The target was a bacterial lipoyl-binding domain-containing protein, possibly represented here by a single domain. The site examined combined strands and loops, with acidic, basic and hydrophobic side chains.

Target sequence: MSAATISVRAPDGAFDDTDEGTEGLVDEWLVGEGDEVAADQEIASVMVVKTSFEIVAPVAGTVDRILVAKGATFGPEDDLVHIAPAA

Starting nanobody (VHH) sequence: DVQLQESGGGLVQAGGSLRLSCAASGSSVSDYIMGWWRQAPGKEREFVARILTESDIVLADSVKGRFTISIDSAENTLALQMNRLKPEDTAVYYCFAYRDGAYWGQGTQVTVSS

Modelled complex:
Amino acid sequence: MSAATISVRAPDGAFDDTDEGTEGLVDEWLVGEGDEVAADQEIASVMVVKTSFEIVAPVAGTVDRILVAKGATFGPEDDLVHIAPAA
Amino acid sequence: DVQLQESGGGLVQAGGSLRLSCAASGSSVSDYIMGWWRQAPGKEREFVARILTESDIVLADSVKGRFTISIDSAENTLALQMNRLKPEDTAVYYCFAYRDGAYWGQGTQVTVSS
Repeated sequence: MSAATISVRAPDGAFDDTDEGTEGLVDEWLVGEGDEVAADQEIASVMVVKTSFEIVAPVAGTVDRILVAKGATFGPEDDLVHIAPAA
Repeated sequence: DVQLQESGGGLVQAGGSLRLSCAASGSSVSDYIMGWWRQAPGKEREFVARILTESDIVLADSVKGRFTISIDSAENTLALQMNRLKPEDTAVYYCFAYRDGAYWGQGTQVTVSS
């Protein structure tokens, strides 16, 4: 078990030009908890209003926990997934 | 804002079918991602299905092959056809609409007896 995880959120700018209180929607997870991921690997797709965004792993590692399930909404400050970086 | 009203819930035997409907008012369903969530007793609300267009549909793994989601823009309604129902499908089913946040109906009870 890794000692620390990295929080992954919606890309910078995803909520630009949206009204306060706007939420995103997780459309699809391409990976599951326990899966190994490479840096820059696409791991989810999300929508903010009607604009789609790809979520990528910022580092190589293992998916520790998915915090926002497929179909659930999230705010701009919500963590979507935690990744345990590769040693 | 959109107002949502579910109907079509009821009691059905396992293996049976049920069709839920959600009437929308105040806005067109075509402006929203429309969908269904459900909540079983003692559990958190769970995603079931959403539809953006007839060719852009996402279903929860637990209902794939059994449930079909559809939208009728002329009637401004959303439907969920539920086939091969199981007792684990017992829940309150909520219609939702997403644009910049989620809007919810009041829910309709589906009970599947074994």

Numbering was sequential along each chain and followed no antibody scheme. The site's strands comprised target G24–E28, M47, V48 and G71–T73, and its loops G21–E23, V49, K50 and K70. All structures and binding outcomes were computed, not measured. Each candidate was made from and compared with the current lead, initially the starting nanobody, which could not be placed reliably on the target. Mutations always refer to the nanobody.

Candidate 1 combined D31→T in CDR1 with A102→Y in CDR3, neither original residue having assignable contacts. It was predicted to bind more weakly and was dropped. Its placement was also uncertain, so contacts offered no explanation.

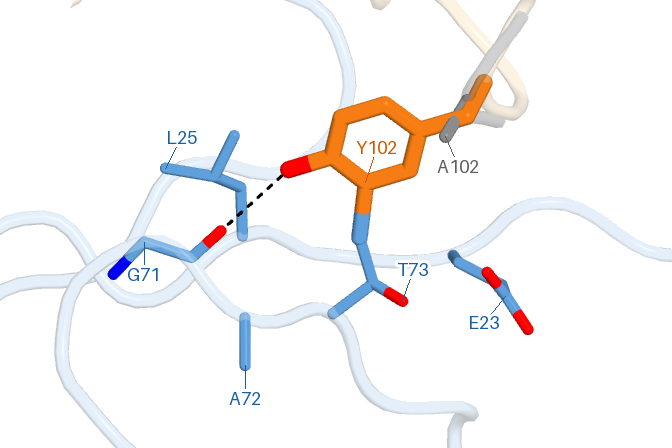
A102→Y near target E23, L25 and G71–T73, with the old side chain gray, the new one orange and target residues blue. The close-ups each come from a single predicted structure, whose polar contacts are dashed; the text follows the consensus of the predictions, so the two can differ.

Candidate 2 carried V58→T in CDR2 and Y98→F in CDR3, adding one hydroxyl and removing another at positions with no known partners. Weaker binding was predicted. No dependable binding mode emerged, and the two effects could not be separated.

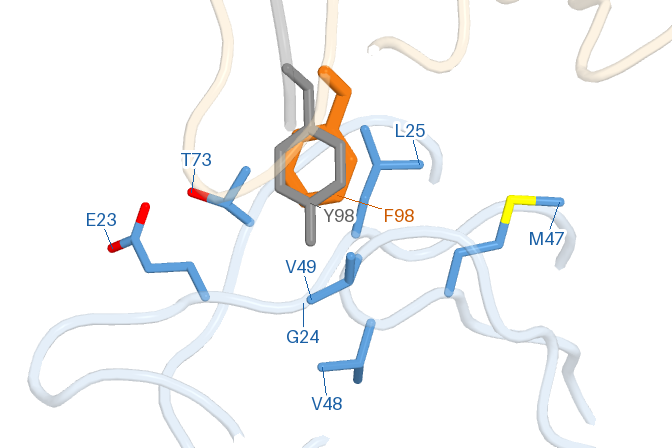
Y98→F with target E23–L25, M47–V49 and T73.

In candidate 3, G101→L gave a side chain to a CDR3 glycine whose contacts were unknown. Predicted binding was essentially unchanged, and the mutation was not kept. Leucine alone did not settle the nanobody on the target.

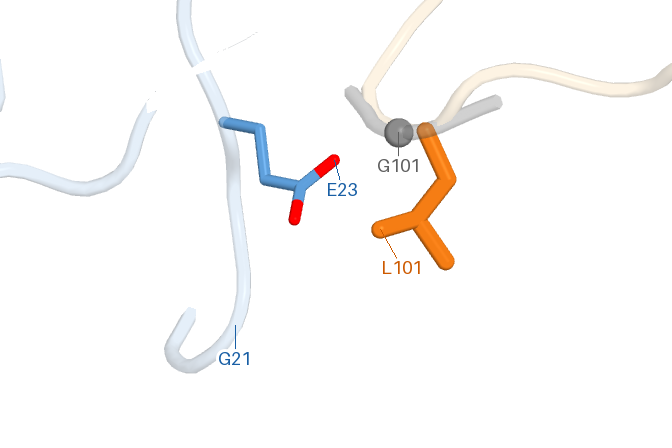
G101→L beside target G21 and E23.

Candidate 4 paired R50→L, removing a CDR2 charge, with Y98→F, again without established contacts for either residue. It was predicted to bind more weakly. Its orientation remained unresolved, although the two weaker candidates containing F98 together hinted that the tyrosine hydroxyl mattered.

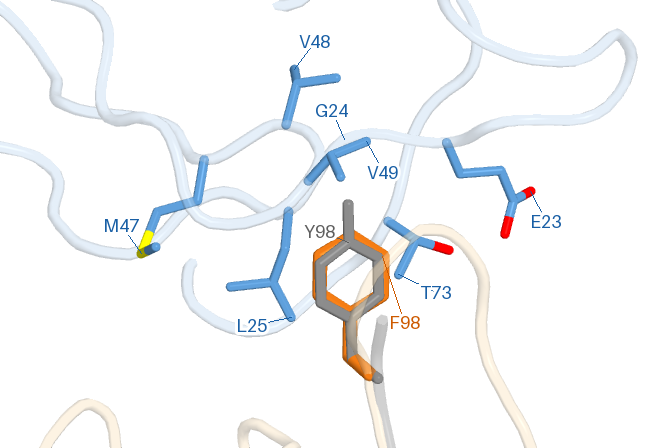
Y98→F shown against target E23–L25, M47–V49 and T73.

Candidate 5 replaced two large CDR3 residues of undetermined role through Y98→D and R99→G. The prediction was for weaker binding. No contacts could be trusted, leaving the cause open.

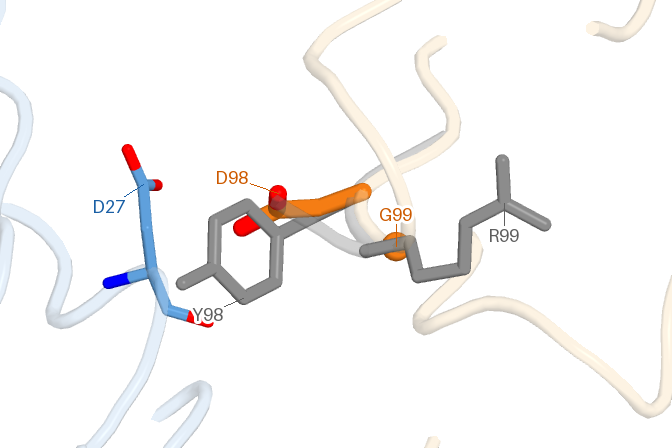
Y98→D and R99→G near target D27, with the old binder laid onto the new pose.

Candidate 6 introduced D31→N and Y32→W in CDR1 and D100→R in CDR3, all at positions still lacking defined partners. It was predicted to bind about as well as the current lead, which was retained. Removing two acidic groups had not produced a credible placement.

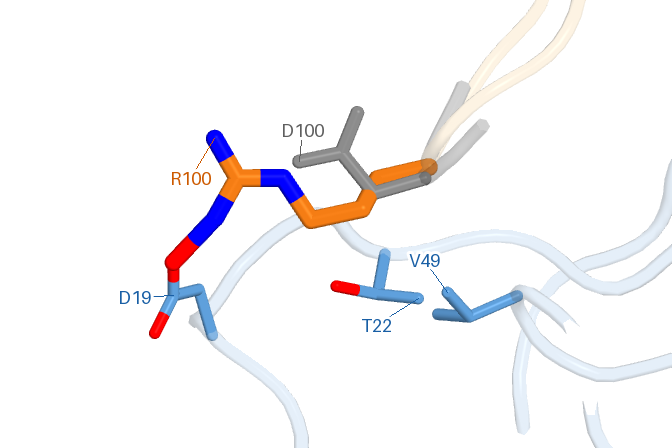
D100→R with target D19, T22 and V49.

Candidate 7 made two CDR3 substitutions, F96→Y and R99→Y, where the original contacts were likewise unknown. It was predicted to bind more tightly and became the current lead. The nanobody now had a defined position, with Y99 against target V49 and Y96 making no persistent target contact. An aromatic ring plausibly suited the hydrophobic valine, but neither mutation was tested alone.

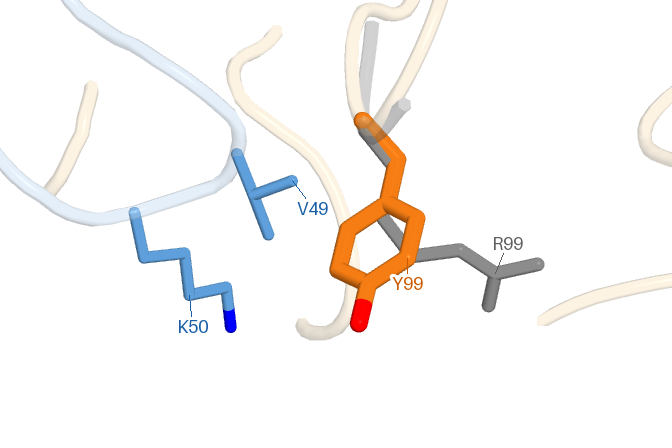
R99→Y beside target V49 and K50.

Candidate 8 combined L52→N in CDR2 with Y98→W and Y99→L. In the current lead, L52 grazed target M47 and Y99 rested on V49, while Y98 hydrogen-bonded to the backbone of target E23 and V49 and lay against E23, G24, L25 and T73. Predicted binding weakened, and the defined placement was lost. The larger tryptophan may have fitted poorly among the tyrosine's partners, though the other mutations could have contributed.

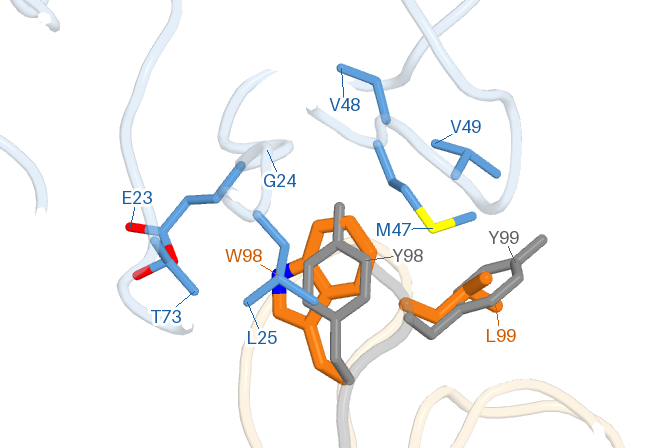
Y98→W and Y99→L with target E23–L25, M47–V49 and T73.

Candidate 9 carried S30→D in CDR1 with T53→D and V58→A in CDR2. S30 had lightly touched target K50, T53 had no lasting partner, and V58 had brushed target D27, E28 and K70. Binding was predicted to stay about the same, so none was adopted. D30 formed a backbone hydrogen bond to target K50, whereas D53 and A58 made no stable contact, suggesting that the valine had contributed little.

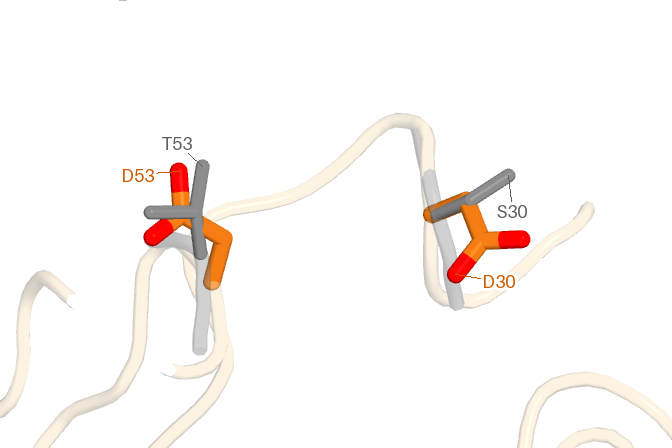
S30→D and T53→D, with no target residue close enough to be drawn.

Candidate 10 joined I33→L in CDR1 to Y98→W. I33 had packed against target L25 and M47, adjoining the surface occupied by Y98. This variant was predicted to bind more weakly and could not be positioned reliably. A second setback with W98 pointed toward a requirement for tyrosine, although altered branching at position 33 might also have disturbed the packing.

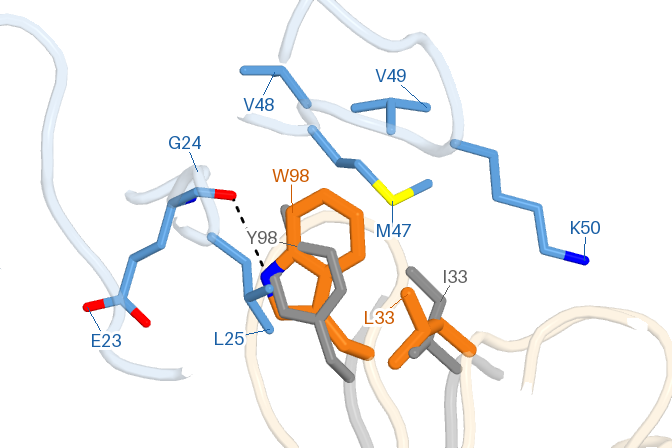
Y98→W and I33→L with target E23–L25 and M47–K50.

Candidate 11 contained only V58→S, replacing the valine at the fringe of target D27, E28 and K70. Tighter binding was predicted, and it became the current lead. S58 hydrogen-bonded to target E28 and K70, while nanobody framework residue W37 lost its packing on K70. A small hydroxyl side chain, able both to donate and to accept hydrogen bonds, probably suited this charged pair. Threonine had brought no gain in candidate 2, but there it accompanied Y98→F in a nanobody with no settled position.

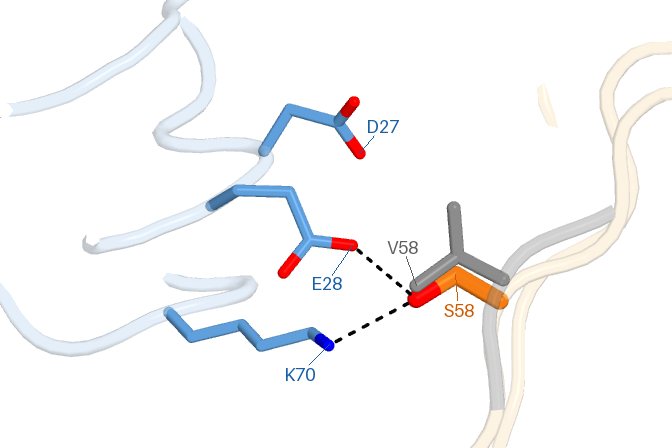
V58→S beside target D27, E28 and K70.

Candidate 12 combined D31→Y and D100→E. D31 had made a backbone hydrogen bond to target K50, and D100 had packed against target T22 while bonding backbone to backbone with E23. The predicted affinity was about the same, and the current lead stood. Y31 only skimmed target K50, which gained packing from nanobody L52. E100 kept the aspartate's contacts but approached the like-charged target D19, so small gains and losses may have cancelled.

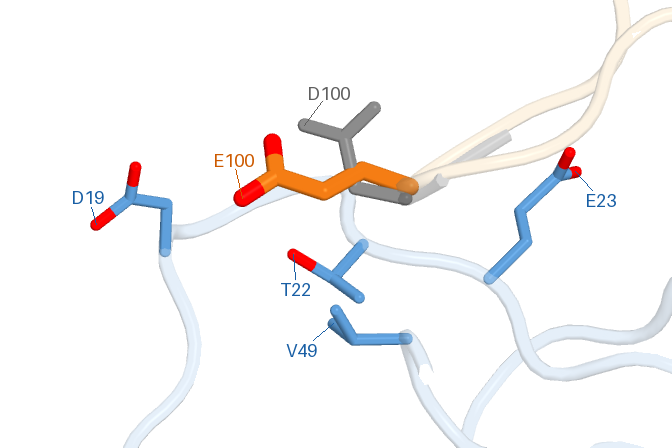
D100→E with target D19, T22, E23 and V49.

In candidate 13, S58→A removed the hydroxyl from the serine bonded to target E28 and K70. The nanobody was predicted to bind more weakly. A58 had no consistent target contact, and the return of nanobody W37 to target K70 did not compensate. This single mutation supported the inference that the serine's hydrogen bonds accounted for its advantage.

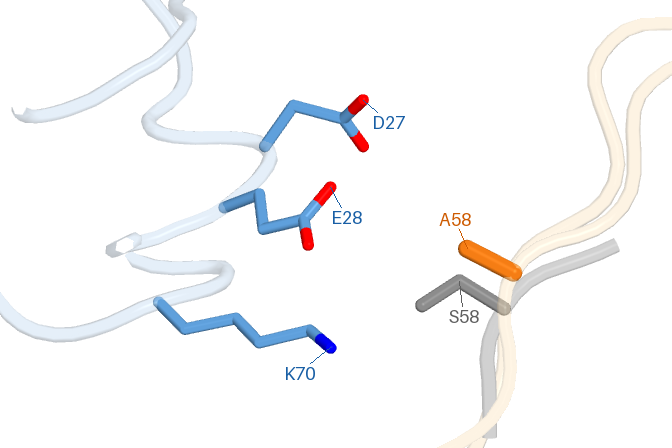
S58→A beside target D27, E28 and K70.

Candidate 14 carried I33→T, R50→K and Y98→G. I33 had lain against target L25 and M47, and R50 had formed a salt bridge with target D27. Y98, besides its packing, now hydrogen-bonded to the backbone of target E23, M47 and V49. Far weaker binding was predicted, with no reliable placement. Deleting the tyrosine side chain and making its hydrophobic neighbor polar probably stripped the center of the interface, although individual effects were unresolved.

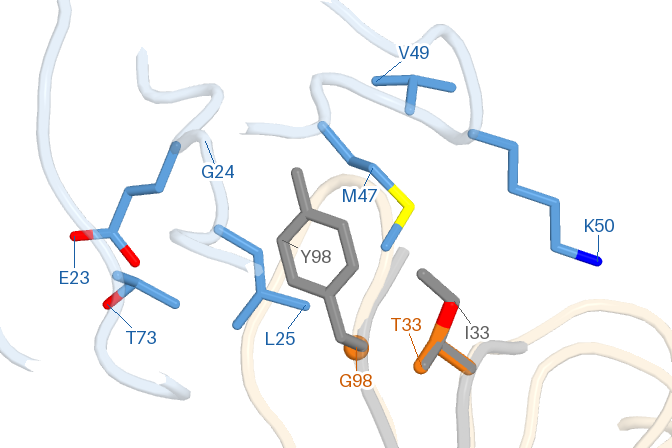
Y98→G and I33→T near target E23–L25, M47, V49, K50 and T73, with the variant laid onto the earlier design's pose.

Candidate 15 paired S30→E with Y98→S. S30 had a backbone hydrogen bond to target K50, and Y98 held the contacts just described. It was predicted to bind much more weakly, and its binding mode became uncertain. Serine retained a hydroxyl but presumably lacked the ring's reach and packing surface. An acid at position 30 had been tolerated in candidate 9, making Y98→S the likelier cause.

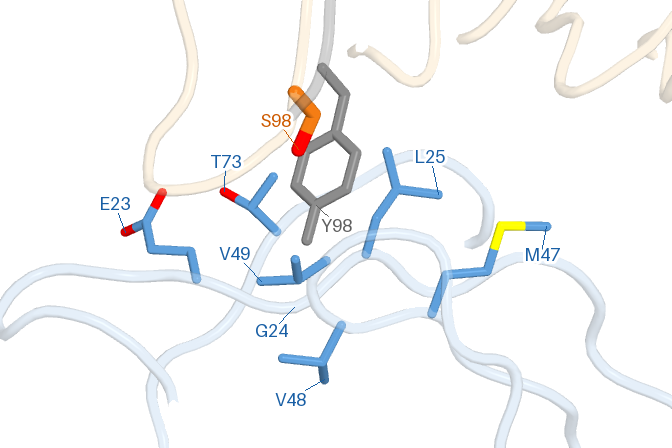
Y98→S with target E23–L25, M47–V49 and T73.

Candidate 16 altered adjacent CDR3 residues through D100→G and G101→L. D100 had contacted target T22 and the E23 backbone, whereas G101 had scarcely reached E23. The pair was predicted to bind more tightly and was carried forward as the current lead. G100 preserved the backbone-to-backbone hydrogen bond, and L101 packed against target E23. Shedding an acid beside an acidic loop while adding packing may have helped. G101→L alone had been neutral in the starting nanobody, so its benefit, if any, depended on context.

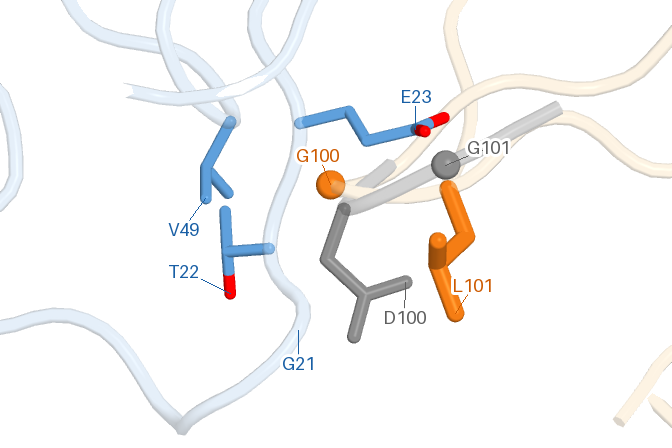
D100→G and G101→L with target G21–E23 and V49.

Candidate 17 introduced R50→K, L52→R and D56→N in CDR2. R50 had been salt-bridged to target D27, L52 had marginal contact with target M47, and D56 had no steady partner. Predicted binding tightened, making this the current lead. Nanobody K50 kept the salt bridge, hydrogen-bonded to the D27 backbone and packed against target D27 and K70. R52 lay against target M47, while N56 remained unengaged. Closer fit and a more positive charge facing an acidic target were plausible reasons, but no mutation was isolated. The result also suggested that R50→K had not driven the loss in candidate 14.

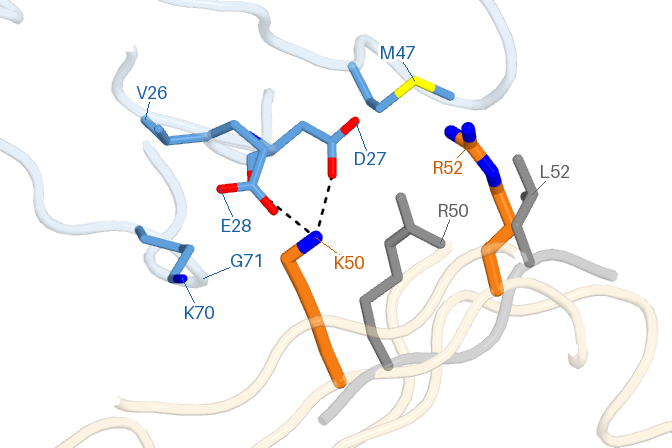
R50→K and L52→R with target V26–E28, M47, K70 and G71.

Candidate 17 was the best design overall and was predicted to bind far more tightly than the start, with moderate confidence in its modelled interface. It retained R50→K, L52→R, D56→N, V58→S, F96→Y, R99→Y, D100→G and G101→L.

Final sequence: DVQLQESGGGLVQAGGSLRLSCAASGSSVSDYIMGWWRQAPGKEREFVAKIRTESNISLADSVKGRFTISIDSAENTLALQMNRLKPEDTAVYYCYAYYGLAYWGQGTQVTVSS

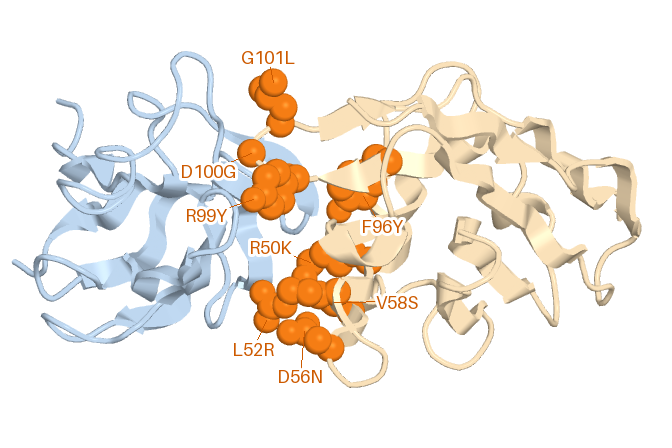
The final complex, with the target pale blue, the binder pale orange and side chains differing from the start as orange spheres.

Overall, the predictions favored a tyrosine at nanobody position 98, packing against target E23–L25, V49 and T73 and hydrogen-bonding to the target backbone. Around it they favored an aromatic residue at 99 against target V49 and K50, glycine at 100 bonding to the E23 backbone, and leucine at 101 against E23. In CDR2, the preferred combination was lysine at 50 opposite target D27, a long side chain at 52 against M47, and serine at 58 between E28 and K70, the only gain traced to a single mutation. Nanobody framework residues W37 and F47 completed the interface against target K70–A72. The predictions argued against removing the hydroxyl at 58 and against replacing Y98 or I33, although those two residues were only ever changed alongside others.